# Interface changes in a nanobody designed against an SRPBCC domain-containing protein

Target, an SRPBCC domain-containing protein from a Pyrinomonadaceae bacterium (possibly a single domain): MSRTVNVPLANLYKAVANEKSRSSWLPEVGLVVRKATAHKSMRVTWKDGKTSLEINFLPKGDAKSQVVVQHSKLPDAKAAAKMKTFWGKALDQLRKSLGG

Starting nanobody: EVQLVESGGGLVQPGGSLRLSCAASGRTSNTVAVGWYRQAPGKGRELVAGIKVSTGYRGYADSVKGRFTISRDNAKNTLYLQMNSLRPEDTAVYYCAFIISKTTSGEIVERIYWGQGTLVTVSS

In silico complex, binder last:
Amino acid sequence: MSRTVNVPLANLYKAVANEKSRSSWLPEVGLVVRKATAHKSMRVTWKDGKTSLEINFLPKGDAKSQVVVQHSKLPDAKAAAKMKTFWGKALDQLRKSLGG
Amino acid sequence: EVQLVESGGGLVQPGGSLRLSCAASGRTSNTVAVGWYRQAPGKGRELVAGIKVSTGYRGYADSVKGRFTISRDNAKNTLYLQMNSLRPEDTAVYYCAFIISKTTSGEIVERIYWGQGTLVTVSS
Repeated sequence: MSRTVNVPLANLYKAVANEKSRSSWLPEVGLVVRKATAHKSMRVTWKDGKTSLEINFLPKGDAKSQVVVQHSKLPDAKAAAKMKTFWGKALDQLRKSLGG
Repeated sequence: EVQLVESGGGLVQPGGSLRLSCAASGRTSNTVAVGWYRQAPGKGRELVAGIKVSTGYRGYADSVKGRFTISRDNAKNTLYLQMNSLRPEDTAVYYCAFIISKTTSGEIVERIYWGQGTLVTVSS
């Protein structure tokens, strides 16, 4: 699941990696950031303690950037479909929080 | 170097109440989230309730909404779980958890720290 946003890469990264900023569009508790590398990536254990997120950040010019979320280790196709819908909505909220 | 000690578990009848406490000591200054998890026999550990420290947002598992209340006393570095209207399916070992962040050279790493657990048994 990915979204392109009309903000510089640093702004997108902060909105995702900074815990306070992230809370405005992803109010989930129980996430553990295993590693976040500035302006590049985050590896996260999801709140279920079993599934994993790999989040990648890509520049798309000076005023645009892209976030890509991969949710792995989901147990079956039904869970994957549910989480695809969830991430679509969550990333739309992220884009809205950044002004488009 | 974070130590978490749970207390308050025990045997209670269905419909009863218990209050769990978790005393935290050591280096907790960069705590980003706190919560209670539980593990029933033969099942994985699941989040029951949590607090995001930066916003005060409280999240609950659907199975406990309206019955359980998480709270925190920052001055005493203590986390609480009030469990009301207990059911047999709430039977589990309950674990306190603190998620603590470190930032080094532009990298963020979080760790989850666990207590030893306190057993809650709900049985008639």

The target site comprised a helical segment bearing E19, K20, R22 and S23, a loop from P27 to L31, and a strand from V32 to T37 leading into A38. The binder's CDR2 faced the helix and loop, while CDR3 ran along the strand. Residues are numbered sequentially along each chain, not by an antibody scheme.

All structures and binding effects described here were predicted by computation, and none was measured. Each mutant was made from, and compared with, the best design up to that point, termed the reference.

## CDR3 along the strand and CDR2 at the helix

E107A removed a CDR3 glutamate that formed a salt bridge with target K35. Predicted binding was weaker. The alanine only grazed target A36, suggesting that the longer, acidic side chain had been useful beside the lysine.

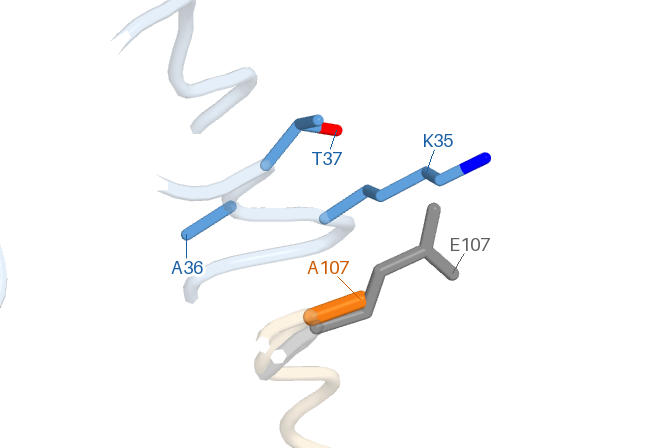
Binder change E107A is shown with the old side chain in gray, the new one in orange and target K35, A36 and T37 in blue. Throughout, dashed lines are the polar contacts of just the one model drawn; the text follows the consensus of the predictions, so the two can differ.

S54M replaced a CDR2 serine that hydrogen-bonded to target E19 and rested against K20. The mutant was predicted to bind worse. Methionine lay against target E19, and binder K52 lost its salt bridge to that residue and its packing with S23. New contacts from binder T55 and Y57 apparently did not offset this disturbance.

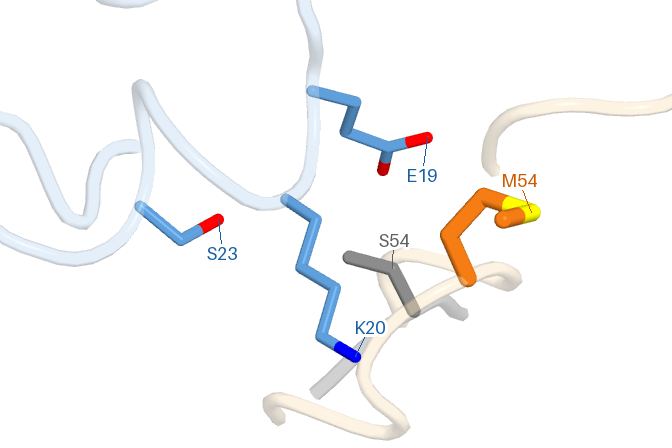
S54M is shown with target E19, K20 and S23.

G106E added a side chain to a CDR3 position whose backbone hydrogen-bonded to that of target A38. The predicted effect was positive, and this mutant became the reference. The backbone bond persisted, no contact was gained, and binder K52 stopped packing against target S23, so the contacts did not explain the improvement. Replacing a flexible glycine may have steadied the loop.

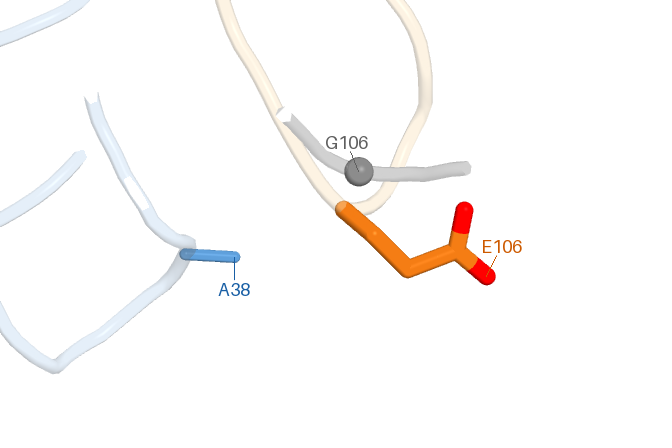
G106E is shown beside target A38.

K52R exchanged a CDR2 lysine that formed a salt bridge with target E19, hydrogen-bonded to S23, touched V29 and lay near the like-charged R22. Predicted binding was essentially unchanged, and lysine was kept. Arginine preserved the salt bridge, lay against target S23 and bonded to the backbone of L26 and E28. Either long, basic side chain seemed to suit the site.

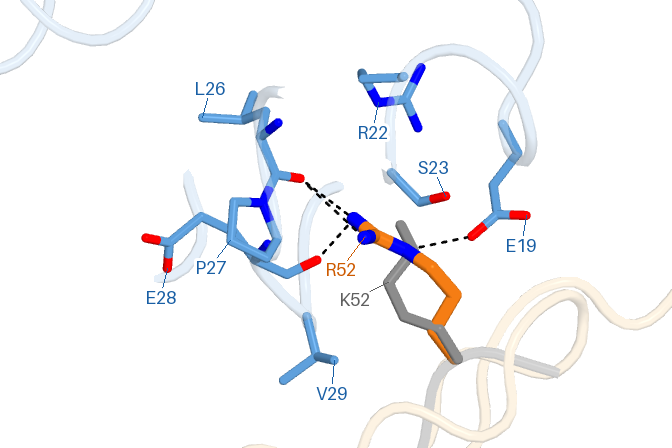
K52R is shown among target E19, R22, S23 and L26 to V29.

E110Q neutralized a CDR3 glutamate that lay against target V33 and hydrogen-bonded to its backbone. Predicted binding was much stronger, and the reference became G106E+E110Q. Glutamine kept those contacts and added a hydrogen bond to target E19, probably a key gain because an amide donor replaced a negative charge near that carboxylate. CDR2 also adjusted: S54 traded its hydrogen bond to target E19 for packing, K52 shifted its packing from target V29 to S23, and Y57 bonded to the backbone of target P27.

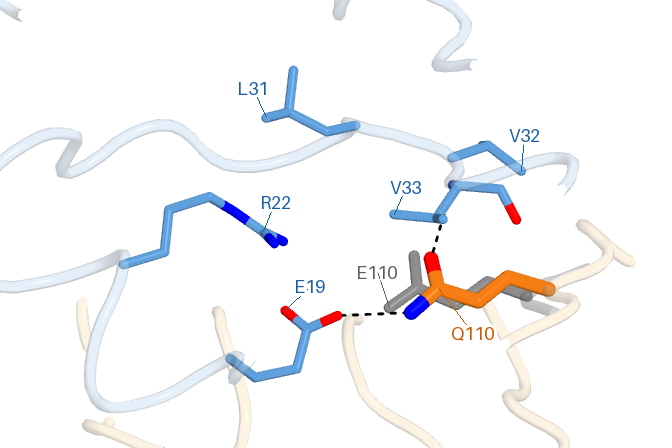
E110Q is shown with target E19, R22 and L31 to V33.

S54R changed the CDR2 serine that now rested against target E19 and K20. The predicted effect was negative. Arginine found no stable contact, and binder K52 packed against target V29 instead of E19 and S23. Together with S54M, this suggested that long side chains fitted poorly here, whether charged or not.

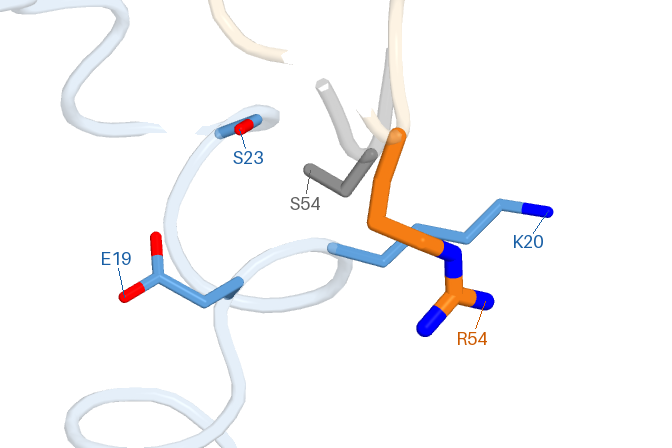
S54R is shown with target E19, K20 and S23.

## Binder positions around target V29

G50V altered a CDR2 glycine in marginal contact with target V29. The mutant was predicted to bind far worse. It could not be placed reliably on the target, leaving no contacts to interpret. A branched side chain may have crowded the target loop or neighboring binder residues.

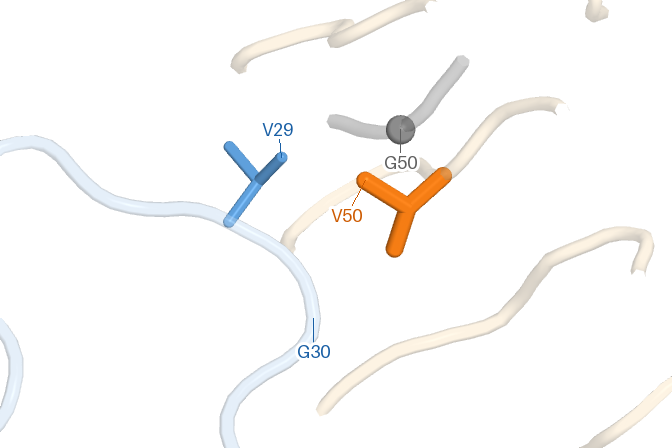
G50V is shown near target V29 and G30.

K52Y substituted an aromatic ring for the lysine that paired with target E19 and touched S23. Predicted binding was much weaker. Tyrosine lay against target S23 and V29 but could not form the salt bridge, and binder S54 also lost contact with E19. Packing alone appeared to be no substitute for the positive charge.

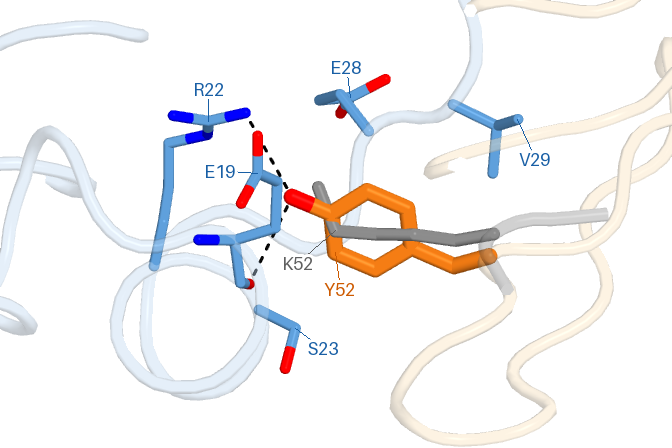
K52Y is shown among target E19, R22, S23, E28 and V29.

A33G removed a CDR1 methyl group that only brushed target V29. The predicted effect was neutral, and the change was not retained. Glycine made no consistent contact, implying that the methyl had contributed little.

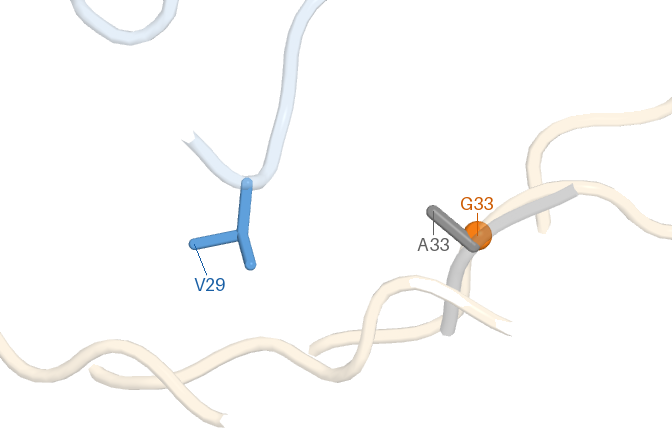
A33G is shown near target V29.

## Nonpolar side chains across the helix, loop and strand

I108W enlarged a CDR3 isoleucine that nestled against target A17, V33 and A36 and shared a backbone hydrogen bond with A36. The predicted effect was strongly negative. No dependable bound arrangement emerged, possibly because the indole was too large for the nonpolar patch between helix and strand.

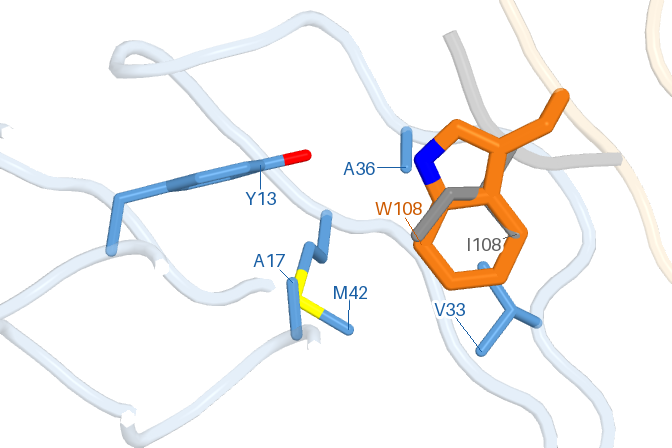
I108W is shown with target Y13, A17, V33, A36 and M42.

I108L placed an isomer of isoleucine at that same patch of target A17, V33 and A36. This mutant was predicted to bind much worse. Leucine kept the backbone bond and touched V33 and A36, but no longer reached A17. Binder K52 and S54 also lost packing against target S23 and E19, respectively. The two mutants at this position suggested that shape mattered beyond hydrophobicity.

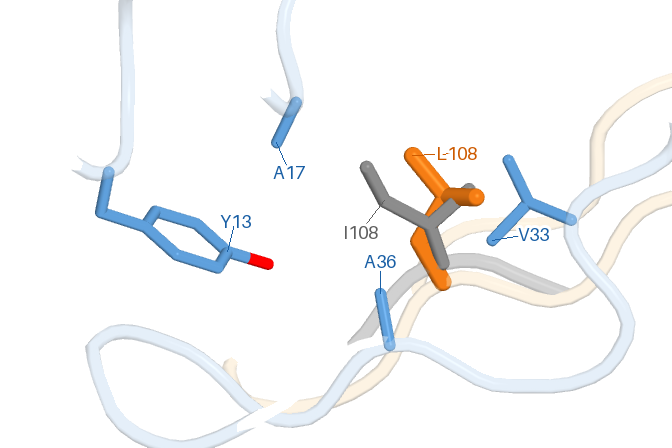
I108L is shown with target Y13, A17, V33 and A36.

V32N introduced a polar amide in the binder's CDR1, where valine lay against target E19. Predicted binding was far weaker. Asparagine still touched E19, but binder K52 and S54 no longer packed against it, and K52 gave up contact with target S23 while bonding to the E28 backbone. The valine may have helped to organize the binder residues around the helix.

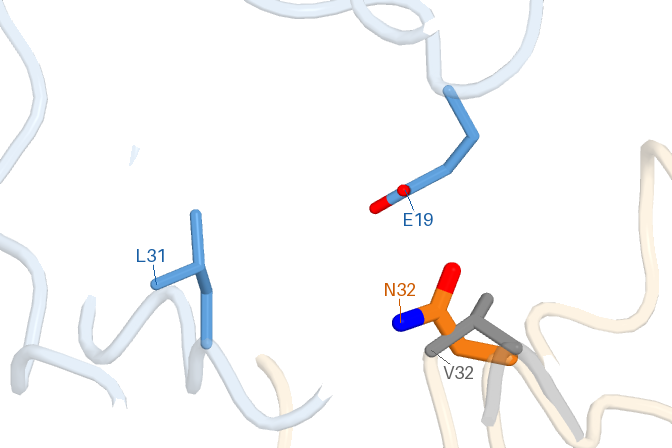
Binder change V32N is shown with target E19 and L31.

I51R put a charge at a CDR2 position that scarcely reached target V29. The mutant was predicted to bind about equally well and was not carried forward. Arginine remained just as peripheral, probably pointing away from the interface. Binder K52 shifted its packing from target E19 and S23 to V29 while keeping its salt bridge, so such shifts alone were not necessarily costly.

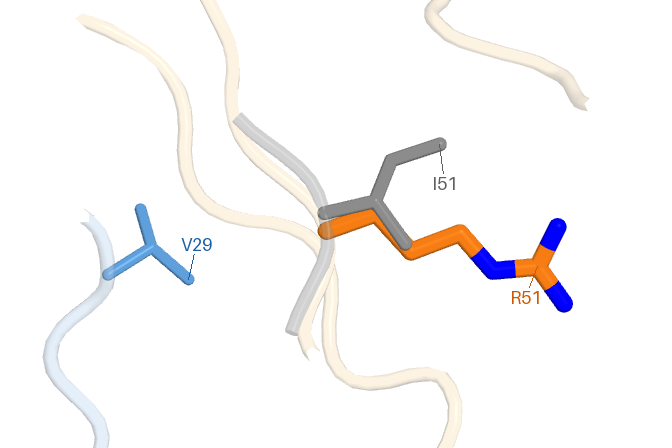
I51R is shown near target V29.

I99Y replaced a CDR3 isoleucine that sat against target G30 and V32. A large negative effect was predicted. Tyrosine touched the same residues, but binder K52 lost its salt bridge to target E19 and its packing on the helix, engaging E28 and V29 instead. The bulkier ring may have displaced the binder enough to break that charge pair.

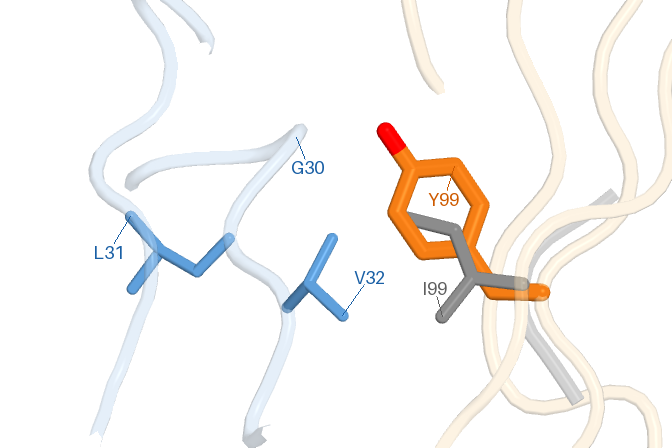
I99Y is shown with target G30, L31 and V32.

## CDR3 positions beside the strand

R111K exchanged basic residues at a CDR3 position in slight contact with target V32. Predicted binding was about the same, and the reference stood. Lysine made similarly little contact, consistent with a minor role for this side chain.

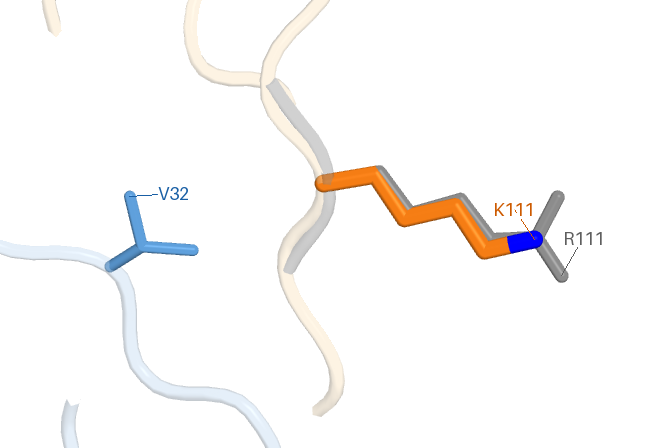
R111K is shown near target V32.

S105T added a methyl group to a CDR3 serine that skimmed target A38. No appreciable effect was predicted, and serine was kept. Threonine also stayed at the fringe, where the extra carbon apparently found nothing to engage.

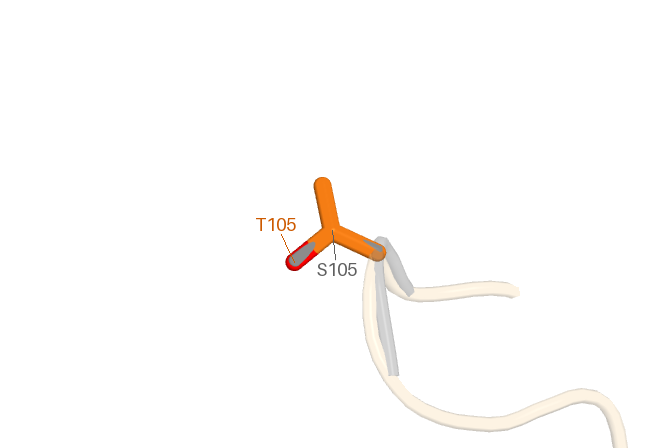
S105T is shown alone, with no target residue close enough to be drawn.

V109W enlarged a CDR3 valine that lightly touched target V33 and R34. The mutant was predicted to bind worse. Tryptophan settled against target K35, while binder E107 lost its packing there and binder I108 lost contact with target A17. The new contact seemed to come at the expense of more useful ones.

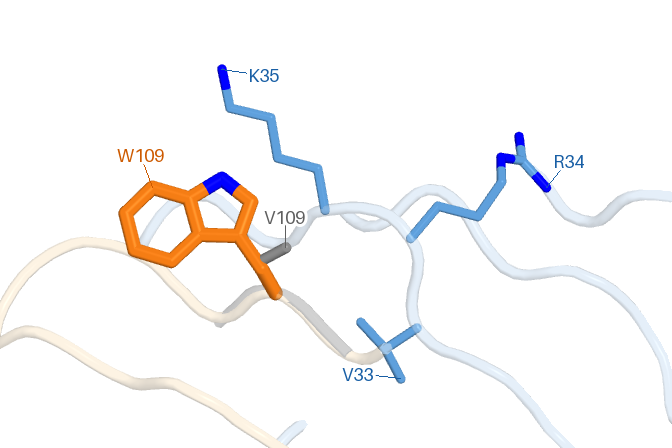
V109W is shown along target V33, R34 and K35.

## CDR2 at the target loop and helix

Y57W replaced a CDR2 tyrosine that covered target P27, E28 and V29 and hydrogen-bonded to the P27 backbone. Predicted binding was comparable, and tyrosine was retained. Tryptophan covered the same residues without the hydrogen bond, suggesting that a broad aromatic face was sufficient.

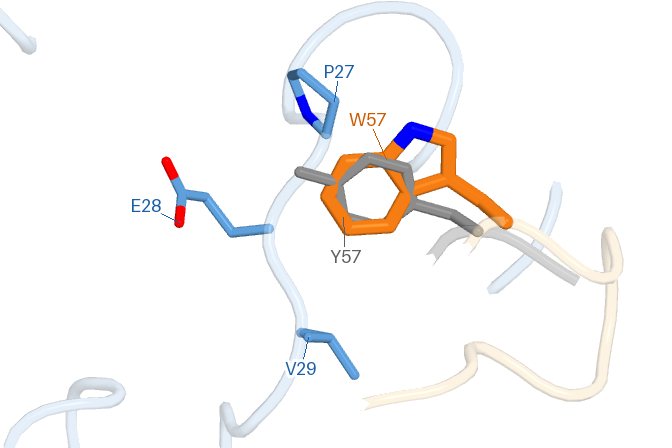
Y57W is shown with target P27, E28 and V29.

K52W put an indole in place of the lysine that formed the salt bridge with target E19 and lay against S23. Predicted binding was much weaker. Tryptophan occupied a different location, bonding to the backbone of target G30 and touching V32, T45, K47 and G49. Binder L47, S54 and I108 lost contact with target V29, E19 and A17, respectively. As with tyrosine, loss of the charge pair was a likely cause, here accompanied by a shifted pose.

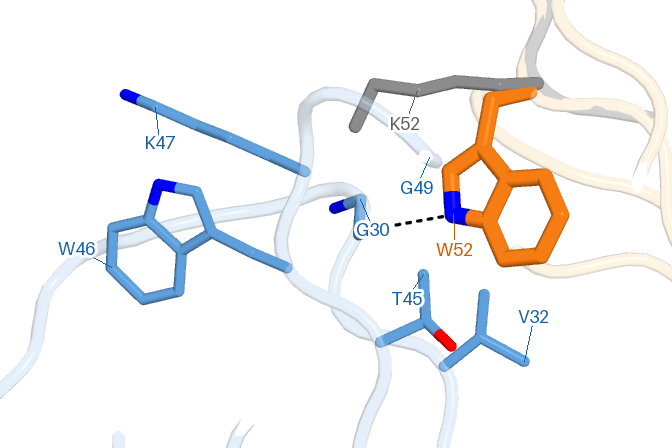
K52W is shown with target G30, V32, T45, W46, K47 and G49, with the old binder superimposed on the new pose.

## The interface as a whole

The best design was G106E+E110Q, which was predicted to bind far better than the starting nanobody and had a confidently modelled interface.

Final nanobody: EVQLVESGGGLVQPGGSLRLSCAASGRTSNTVAVGWYRQAPGKGRELVAGIKVSTGYRGYADSVKGRFTISRDNAKNTLYLQMNSLRPEDTAVYYCAFIISKTTSEEIVQRIYWGQGTLVTVSS

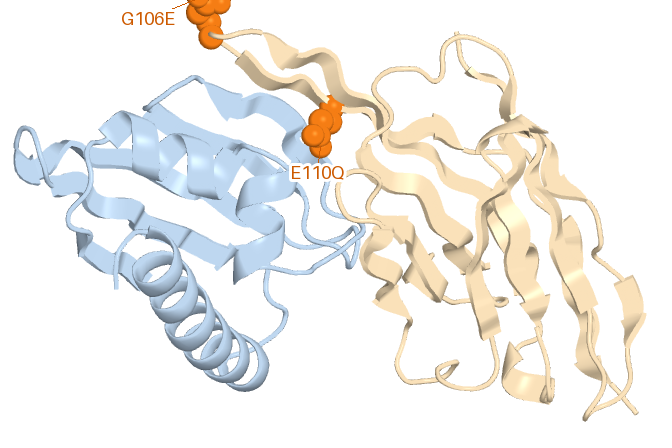
The final complex is shown with the target in pale blue, the binder in pale orange and the side chains that differ from the start as orange spheres.

At the helix, the predictions favored surrounding target E19 with complementary binder residues: lysine or arginine at 52, a neutral hydrogen-bond donor such as glutamine at 110, a small serine at 54 and valine at 32. At the target loop, they favored keeping tyrosine or tryptophan at binder position 57 and glycine at 50. Framework L47 also touched target V29, but was not varied.

Along the target strand, the preferred model made backbone hydrogen bonds through binder positions 106, 108 and 110. It had isoleucines at 99 and 108 fitted to small nonpolar surfaces, glutamate at 107 beside target K35, and glutamate in preference to glycine at 106.

The predictions argued against an acid at binder position 110, aromatic rings at 52, long side chains at 54, added bulk at 50, 99, 108 or 109, and even altered branching at 108. The changes tried at peripheral positions 33, 51, 105 and 111 made little difference to predicted binding.